Substitutions in a nanobody against a copper chaperone

The target was a copper chaperone from Streptomycetaceae: MDEIRYTVQGGDRAGGAGGIRRSLARVDGVHEVTVDPGARTVTVRGSDVEGQQIRAALAEAGYAVVDAAPC

The starting binder was this nanobody, numbered sequentially: EVQLVESGGGLVQPGGSLRLSCTASGMDHPDYTIGWYRQAPGNQRELAATISSDGSKEYADSVKGRFTISRDKNTVYLQMNSLKPEDTAVYYCHLYLGESDDLFSMYWGQGTQVTVSS

Backbone model:
């Protein structure tokens, strides 16, 4: 299991974080997601998760990734 | 530390029935949505059924009329009737714990295999 913290910007459009739920639900290997607006982070825990799929899912929800770090 | 414990998967013939269960623990408040996603080989993981804290239910169109979700406190059940080969998938217990669209956590269990084959 890997855990990656994504620091994000954006999300001002309607359906932002709600879109995160739907878009990340479809990504293979995702086991846990925590969205924390105070820290402007989305933390993803999973197995064999492809980072480009996470970035694409966040972009679909209106968020740009500005940093990604393992926890 | 939310934990989801699934059971009830197996091998069944077309037209048969299975009942899945999932027990959730570790939530910091009682207002959560729980249910199942499923992932067939070669497909994306998709919603199968959920039930919210107020009892509202949602089903994928492909399972309506055949699957019934129910909840008893922190345990959710999925009764799957009239099973078809197309229902073959790993079924993941799913929990959504959130105050709003902007502050939430989501969880999926390790999954239980359902195989519908003659």

All structures and binding changes described here were predicted by computer, and none was measured in the lab.

The first design changed binder Gly98 to Ala and Asp102 to Asn, both in CDR3. Gly98 had no stable contact with the target, and Asp102 grazed target Val35 and Pro37. The prediction read as a probable gain in affinity. Contacts at both positions were unchanged, so they did not explain the gain. This design became the template, the best so far and the base for further substitutions.

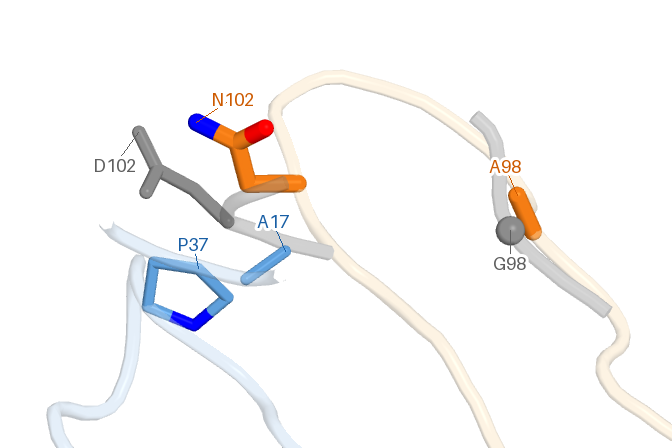
Binder Asp102 to Asn and Gly98 to Ala, with old side chains gray, new ones orange, and target Ala17 and Pro37 blue. Here and below, any dashes link polar atoms that lie close in one sampled model; a bond that most other predictions lack is treated as absent in the text.

Next came Tyr96 to Ser and Met106 to Phe in the binder's CDR3. Both old side chains lay against Arg21 in the target's helix, and Met106 also against Val33 in a target strand. Upon these substitutions, the complex was predicted to form much less readily. Phe106 added target Ala17, but Ser96 only skimmed Arg21, and the binder's framework lost hydrogen bonds to target Asp28 and Val30. Either loss may have mattered, and the template was kept.

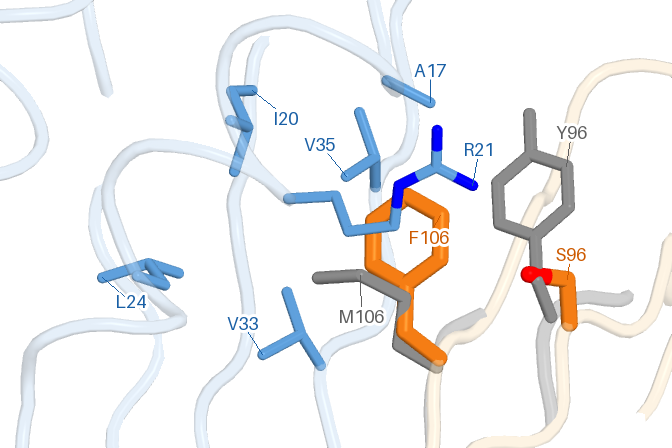
Binder Met106 to Phe and Tyr96 to Ser, with target Ala17, Arg21 and Val33.

The third design changed binder Asp101 to Pro and Leu103 to Tyr. Asp101 had brushed target Pro37, while Leu103 rested on target Asp36. Predicted affinity improved over the template. Tyr103 covered both Asp36 and Pro37, and Pro101 lightly met target Ala17 and Gly18. Aromatic rings pack well on proline, and the binder's new proline may have stiffened its loop. Both substitutions were carried forward.

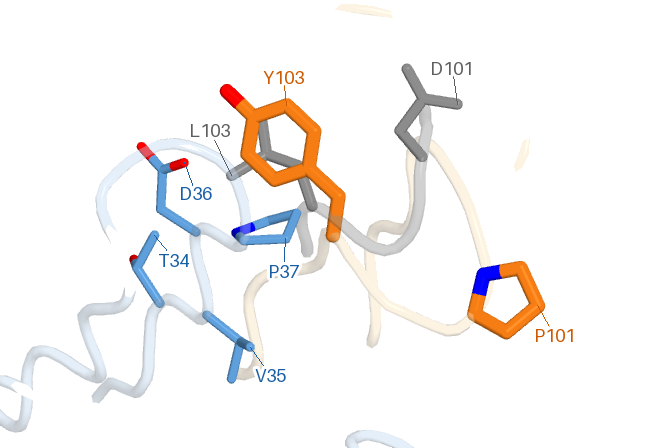
Binder Leu103 to Tyr and Asp101 to Pro, with target Asp36 and Pro37.

Binder Tyr96 to Ala, Pro101 to Arg and Tyr103 to Glu followed. On the target, Tyr96 had touched Arg21, Pro101 had grazed Ala17 and Gly18, and Tyr103 had covered Asp36 and Pro37. In the computational screen, this set was predicted to weaken binding greatly. Ala96 hardly reached Arg21, Arg101 found no lasting partner, and Glu103 sat beside the similarly charged Asp36. Lost packing and repulsion were both plausible causes.

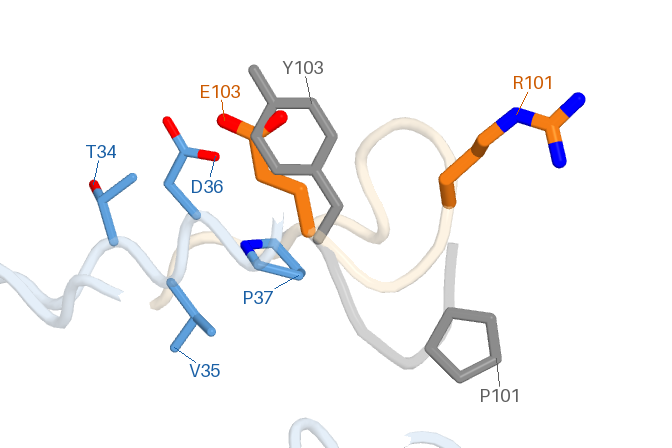
Binder Tyr103 to Glu and Pro101 to Arg, with target Asp36 and Pro37.

Binder Tyr96 to Ser and Met106 to Phe were then tried on the current template, where both old residues still met target Arg21 and Met106 also met target Val33. Against the template, the design lost heavily on predicted affinity. Phe106 reached target Ile20, but Ser96 made no stable contact, and binder Gln39 and Arg45 lost their hydrogen bonds to the target. The CDR3 changes seemed to unsettle the framework's hold.

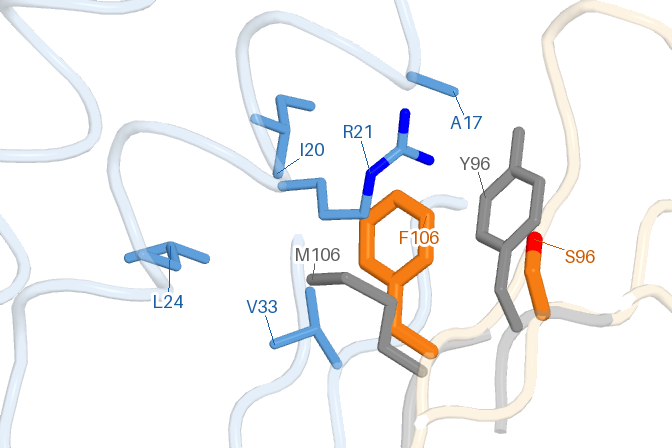
Binder Met106 to Phe and Tyr96 to Ser, with target Ile20, Arg21 and Val33.

The sixth design combined binder Pro101 to Val, Asn102 to Phe and Met106 to Trp. The first two positions had lain by target Ala17, and Met106 had shared a backbone hydrogen bond with target Val33. With these substitutions, the modelled binder appeared to bind far less tightly. The pose shifted, and Trp106 reached target Leu24 but lost that backbone bond, while Val101 and Phe102 touched little. Tryptophan may have been too bulky to let the backbones pair.

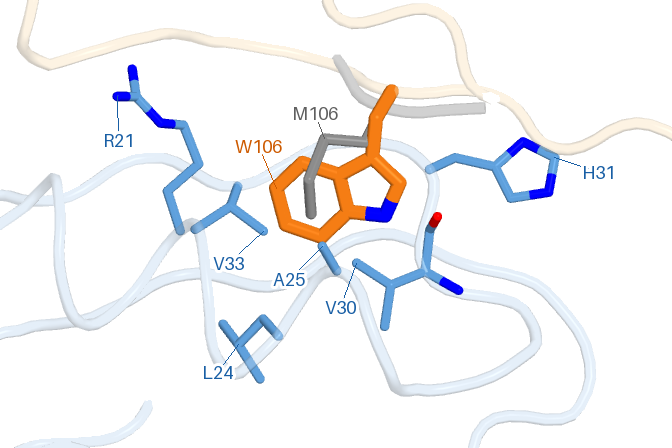
Binder Met106 to Trp, the old binder laid onto the new pose, with target Arg21, Leu24 and Val33.

Binder Thr33 to Ile, in CDR1, was paired with Met106 to Phe. Thr33 had just reached target Arg21, and Met106 had pressed on target Arg21 and Val33. The computed result read as a probable large loss in affinity. Ile33 had no stable contact. Phe106 added target Ile20 and Leu24, yet framework contacts with target Ala25 and Asp28 disappeared. Extra local packing apparently came at a cost elsewhere.

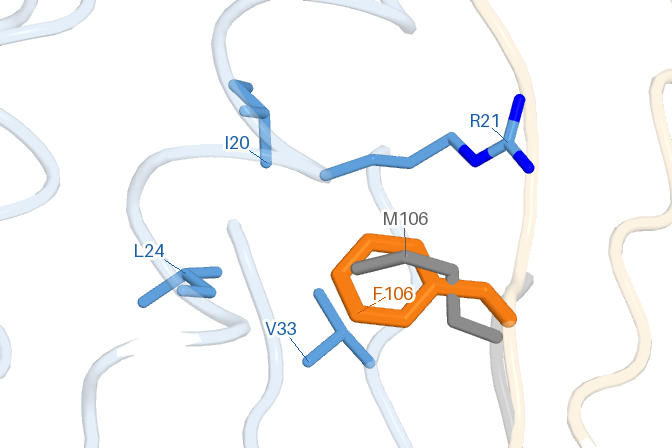
Binder Met106 to Phe, with target Ile20, Arg21, Leu24 and Val33.

Another design changed binder Tyr96 to Gln, Tyr103 to Phe and Tyr107 to Arg. These tyrosines had rested on target Arg21, the Asp36 and Pro37 pair, and Glu32, respectively. Upon substitution, the complex was expected to form far less readily. Arg107 made a salt bridge with Glu32 and Phe103 kept its packing, but Gln96 only grazed Arg21, and binder Ser105 lost its hydrogen bond to target Thr34. The new charge pair seemingly could not offset the losses.

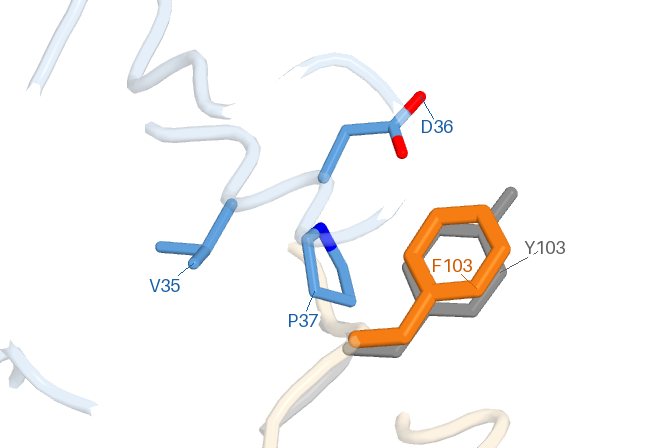
Binder Tyr103 to Phe, with target Val35, Asp36 and Pro37.

The ninth design made binder substitutions Tyr96 to Asp, Asn102 to Gln and Phe104 to Ile. On the target, Tyr96 had met Arg21, Asn102 had met Ala17, and Phe104 had sat among Ala17, Ile20, Arg21 and Val35. Predicted affinity declined steeply from the template. Asp96 formed a salt bridge with Arg21, Gln102 moved to target Pro37, and Ile104 kept the same neighbours, while binder Ser105 again lost its hydrogen bond. Removing two aromatic rings may have left the interface less well filled.

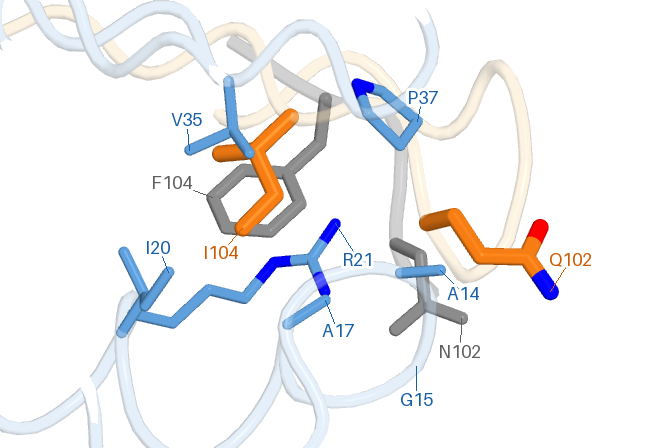
Binder Phe104 to Ile and Asn102 to Gln, with target Ala17, Ile20, Arg21, Val35 and Pro37.

Binder Thr33 to Ile, Tyr96 to Ser and Ser105 to Leu came next. Thr33 had grazed target Arg21, Tyr96 had lain against it, and Ser105 had hydrogen bonded to target Thr34. In the screen, the combination was predicted to strengthen binding. The binder settled into a different pose, in which its Ile33 packed against Arg21, its Ser96 hydrogen bonded to that arginine, and its Asp31 added a salt bridge. Leu105 lay on target Glu32, and the framework contacts were rearranged. Ser96 and Ile33 had each appeared in designs that fared badly, so their value probably depended on this combination and pose. All three substitutions entered the template.

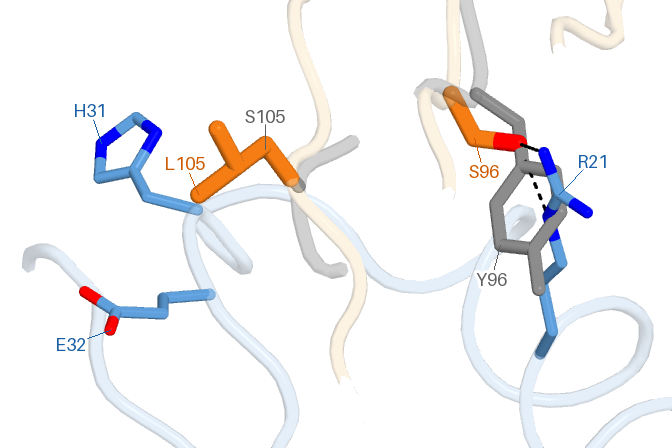
Binder Ser105 to Leu and Tyr96 to Ser, the old binder laid onto the new pose, with target Arg21, His31 and Glu32.

The following design changed binder Asn102 to Arg and Phe104 to Gly. In the new template, their backbones paired with target Val35 and Val33, respectively, and the Phe104 ring lay among target Ala17, Arg21 and Val33. Against the template, this design lost badly on predicted affinity. No reliable pose emerged, so new contacts could not be read. Glycine would remove the ring and loosen the backbone, a likely cause, though Arg102 could have contributed.

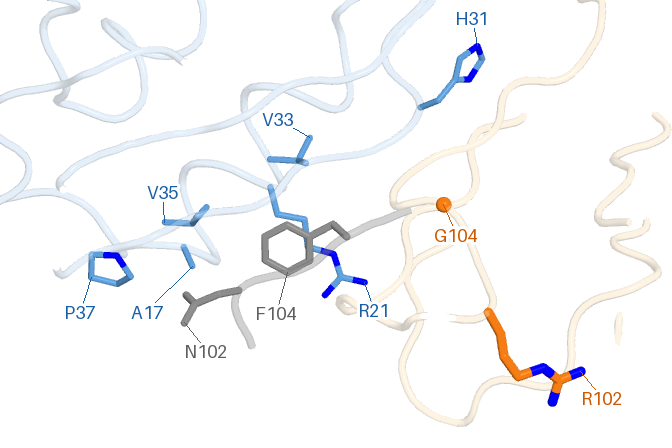
Binder Phe104 to Gly and Asn102 to Arg, laid onto the earlier pose, with target Ala17, Arg21, Val33 and Val35.

Binder Tyr32 to Val was joined with Leu105 to Ile. Tyr32 had skimmed target Arg21, and Leu105 had rested on target Glu32. With this pair, the modelled binder appeared to bind about as tightly. Val32 still skimmed Arg21, Ile105 lightly touched target His31 and Glu32, and binder Asp31 gained a backbone hydrogen bond to Arg21. Neither old side chain seemed essential, but the template stayed as it was.

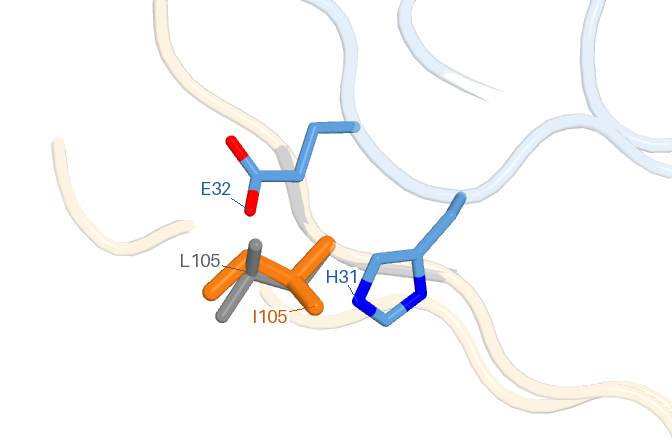
Binder Leu105 to Ile, with target His31 and Glu32.

Binder Ile33 to Leu and Leu105 to Tyr replaced residues that had packed against target Arg21 and Glu32, respectively. The prediction read as a probable sharp drop in affinity. Tyr105 stayed on Glu32, but Leu33 moved to target Arg22, and binder His94 lost its hydrogen bond to the backbone of target Ala25. Isoleucine's branching may have suited Arg21 better, although the larger Tyr105 could also have been responsible.

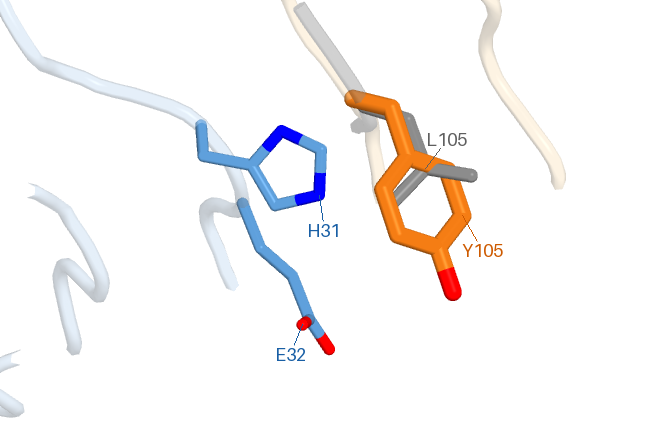
Binder Leu105 to Tyr, with target His31 and Glu32.

The next design changed binder Ser96 to Asn and Tyr103 to His, whose hydrogen bond partners had been target Arg21 and Glu32, respectively. Upon these substitutions, the complex was predicted to form about as readily. Both new residues kept those bonds, suggesting that polar pairing mattered more here than the exact side chain. Neither was carried forward.

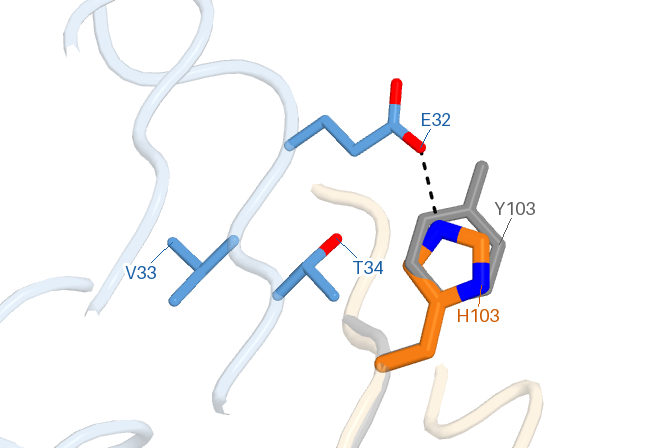
Binder Tyr103 to His, with target Glu32, Val33 and Thr34.

Binder Tyr103 to Ile and Phe104 to Leu were then combined. Tyr103 had hydrogen bonded to target Glu32, and Phe104 had nestled among target Ala17, Arg21 and Val33. Predicted affinity fell far below the template's. Ile103 made only glancing contacts and no hydrogen bond, while Leu104 kept the ring's neighbours and its backbone bond. The missing polar contact, poorer filling by leucine, or both could have accounted for this.

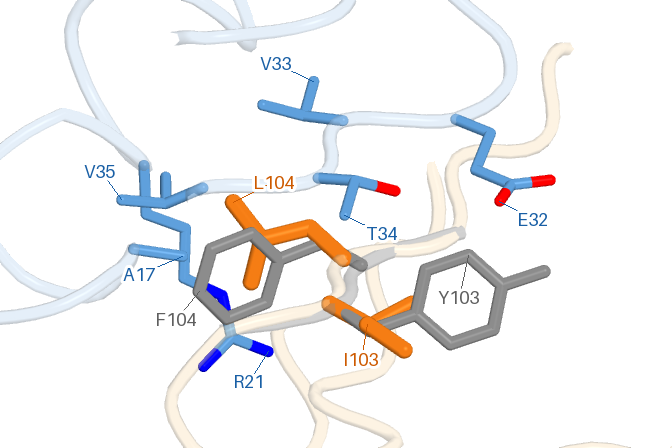
Binder Phe104 to Leu and Tyr103 to Ile, with target Ala17, Arg21, Glu32 and Val33.

A further design changed binder Leu97 to Ile, Tyr103 to Leu and Phe104 to Leu. Leu97 had brushed target Arg21, Tyr103 had held target Glu32, and Phe104 had spanned the target's helix and strand. The screen predicted much weaker binding. Ile97 remained marginal, Leu103 touched Glu32 without a hydrogen bond, and Leu104 kept the same partners. Aliphatic side chains again seemed poor replacements for this aromatic pair.

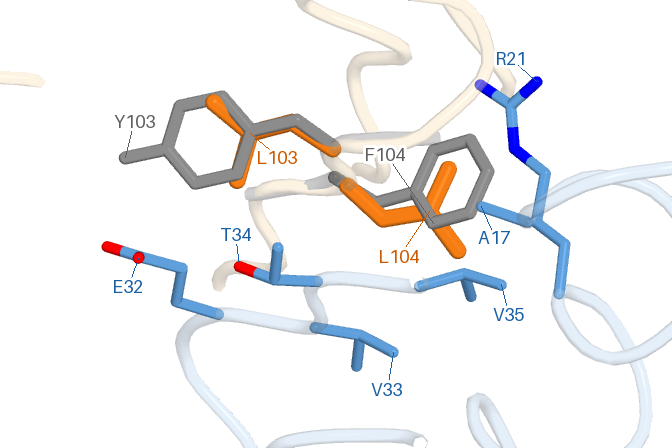
Binder Phe104 to Leu and Tyr103 to Leu, with target Ala17, Arg21, Glu32 and Val33.

Binder Asn102 to Tyr, Tyr103 to Arg and Met106 to Phe followed. On the target, Asn102 had met Val35 and Pro37, Tyr103 had met Glu32, and Met106 had lain among Arg21, Leu24, Ala25, Val30 and His31. The design roughly tied with the template on predicted affinity. Arg103 formed a salt bridge with Glu32, and Tyr102 and Phe106 kept their backbone bonds. The shifted pose perhaps accommodated Phe106 better than the original had. The template was retained.

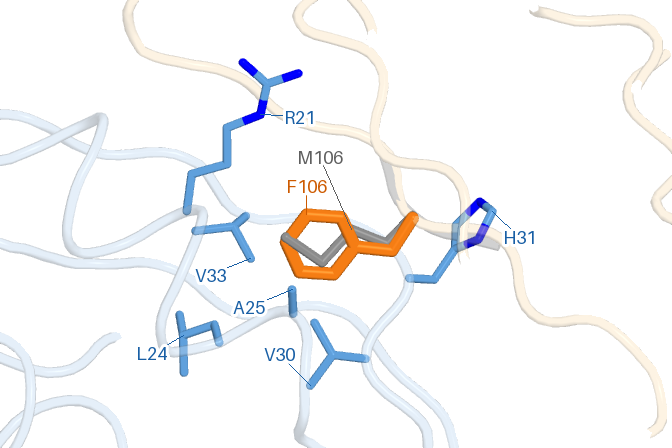
Binder Met106 to Phe, with target Arg21, Leu24, Ala25, Val30, His31 and Val33.

Binder Ala98 to Phe was tried with Phe104 to Leu. Ala98 had grazed target Arg21, and Phe104 had pressed on target Ala17, Arg21 and Val33. With these substitutions, the modelled binder appeared to bind much less tightly. Leu104 kept those partners and Phe98 lay on target Ala17, Gly18 and Arg21, but binder Asp31 lost its salt bridge to Arg21. The added ring may have disturbed that arginine, though the decline also fitted the other Leu104 designs.

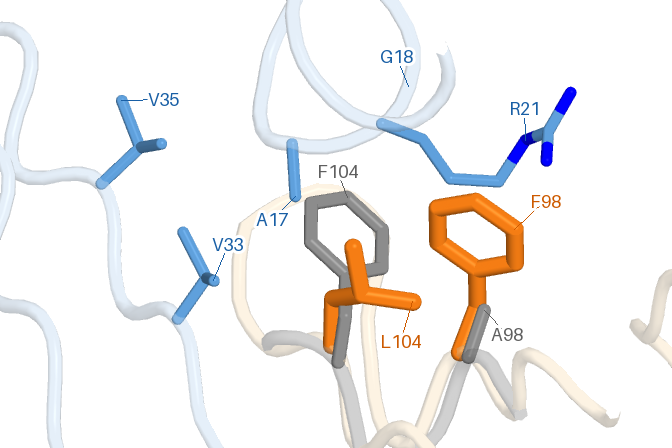
Binder Phe104 to Leu and Ala98 to Phe, with target Ala17, Gly18, Arg21 and Val33.

The best design overall was the tenth, predicted to bind far better than the starting nanobody. It carried Thr33 to Ile, Tyr96 to Ser, Gly98 to Ala, Asp101 to Pro, Asp102 to Asn, Leu103 to Tyr and Ser105 to Leu.

Its sequence was: EVQLVESGGGLVQPGGSLRLSCTASGMDHPDYIIGWYRQAPGNQRELAATISSDGSKEYADSVKGRFTISRDKNTVYLQMNSLKPEDTAVYYCHLSLAESPNYFLMYWGQGTQVTVSS

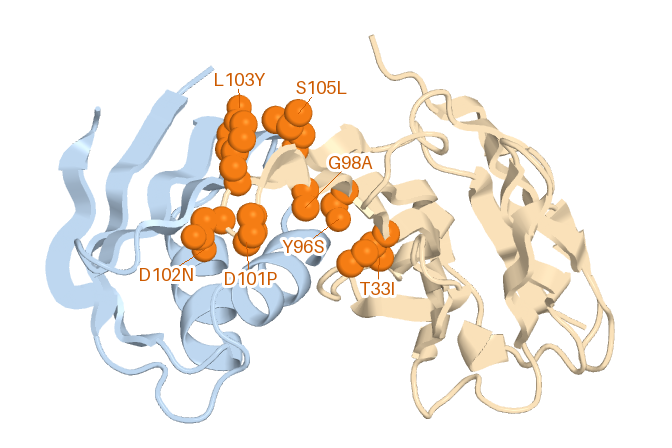
The whole final complex, with the target pale blue, the binder pale orange, and side chains that differ from the start as orange spheres.

The predictions favored a binder that surrounded target Arg21 while pairing its CDR3 backbone, at positions 102, 104 and 106, with target Val35, Val33 and His31. Around the arginine, the preferred binder had an acid at 31, isoleucine at 33 and a small hydrogen bonding residue, Ser or Asn, at 96. Along the strand, it had a polar partner for target Glu32 at 103 (Tyr, His or Arg), phenylalanine at 104, Leu or Ile at 105, and methionine at 106, where phenylalanine was tolerated only in the final pose. Binder Tyr37, Gln44, Arg45, His94 and Trp108 completed the interface at target Ala25, Arg26 and Asp28.

The predictions disfavored designs that shrank binder Phe104, put an acid at 103 or tryptophan at 106, or removed Tyr96 without several other contacts to target Arg21 in its place. Because substitutions always came in groups, these preferences remained inferences, and a new salt bridge or extra packing did not by itself ensure tighter predicted binding.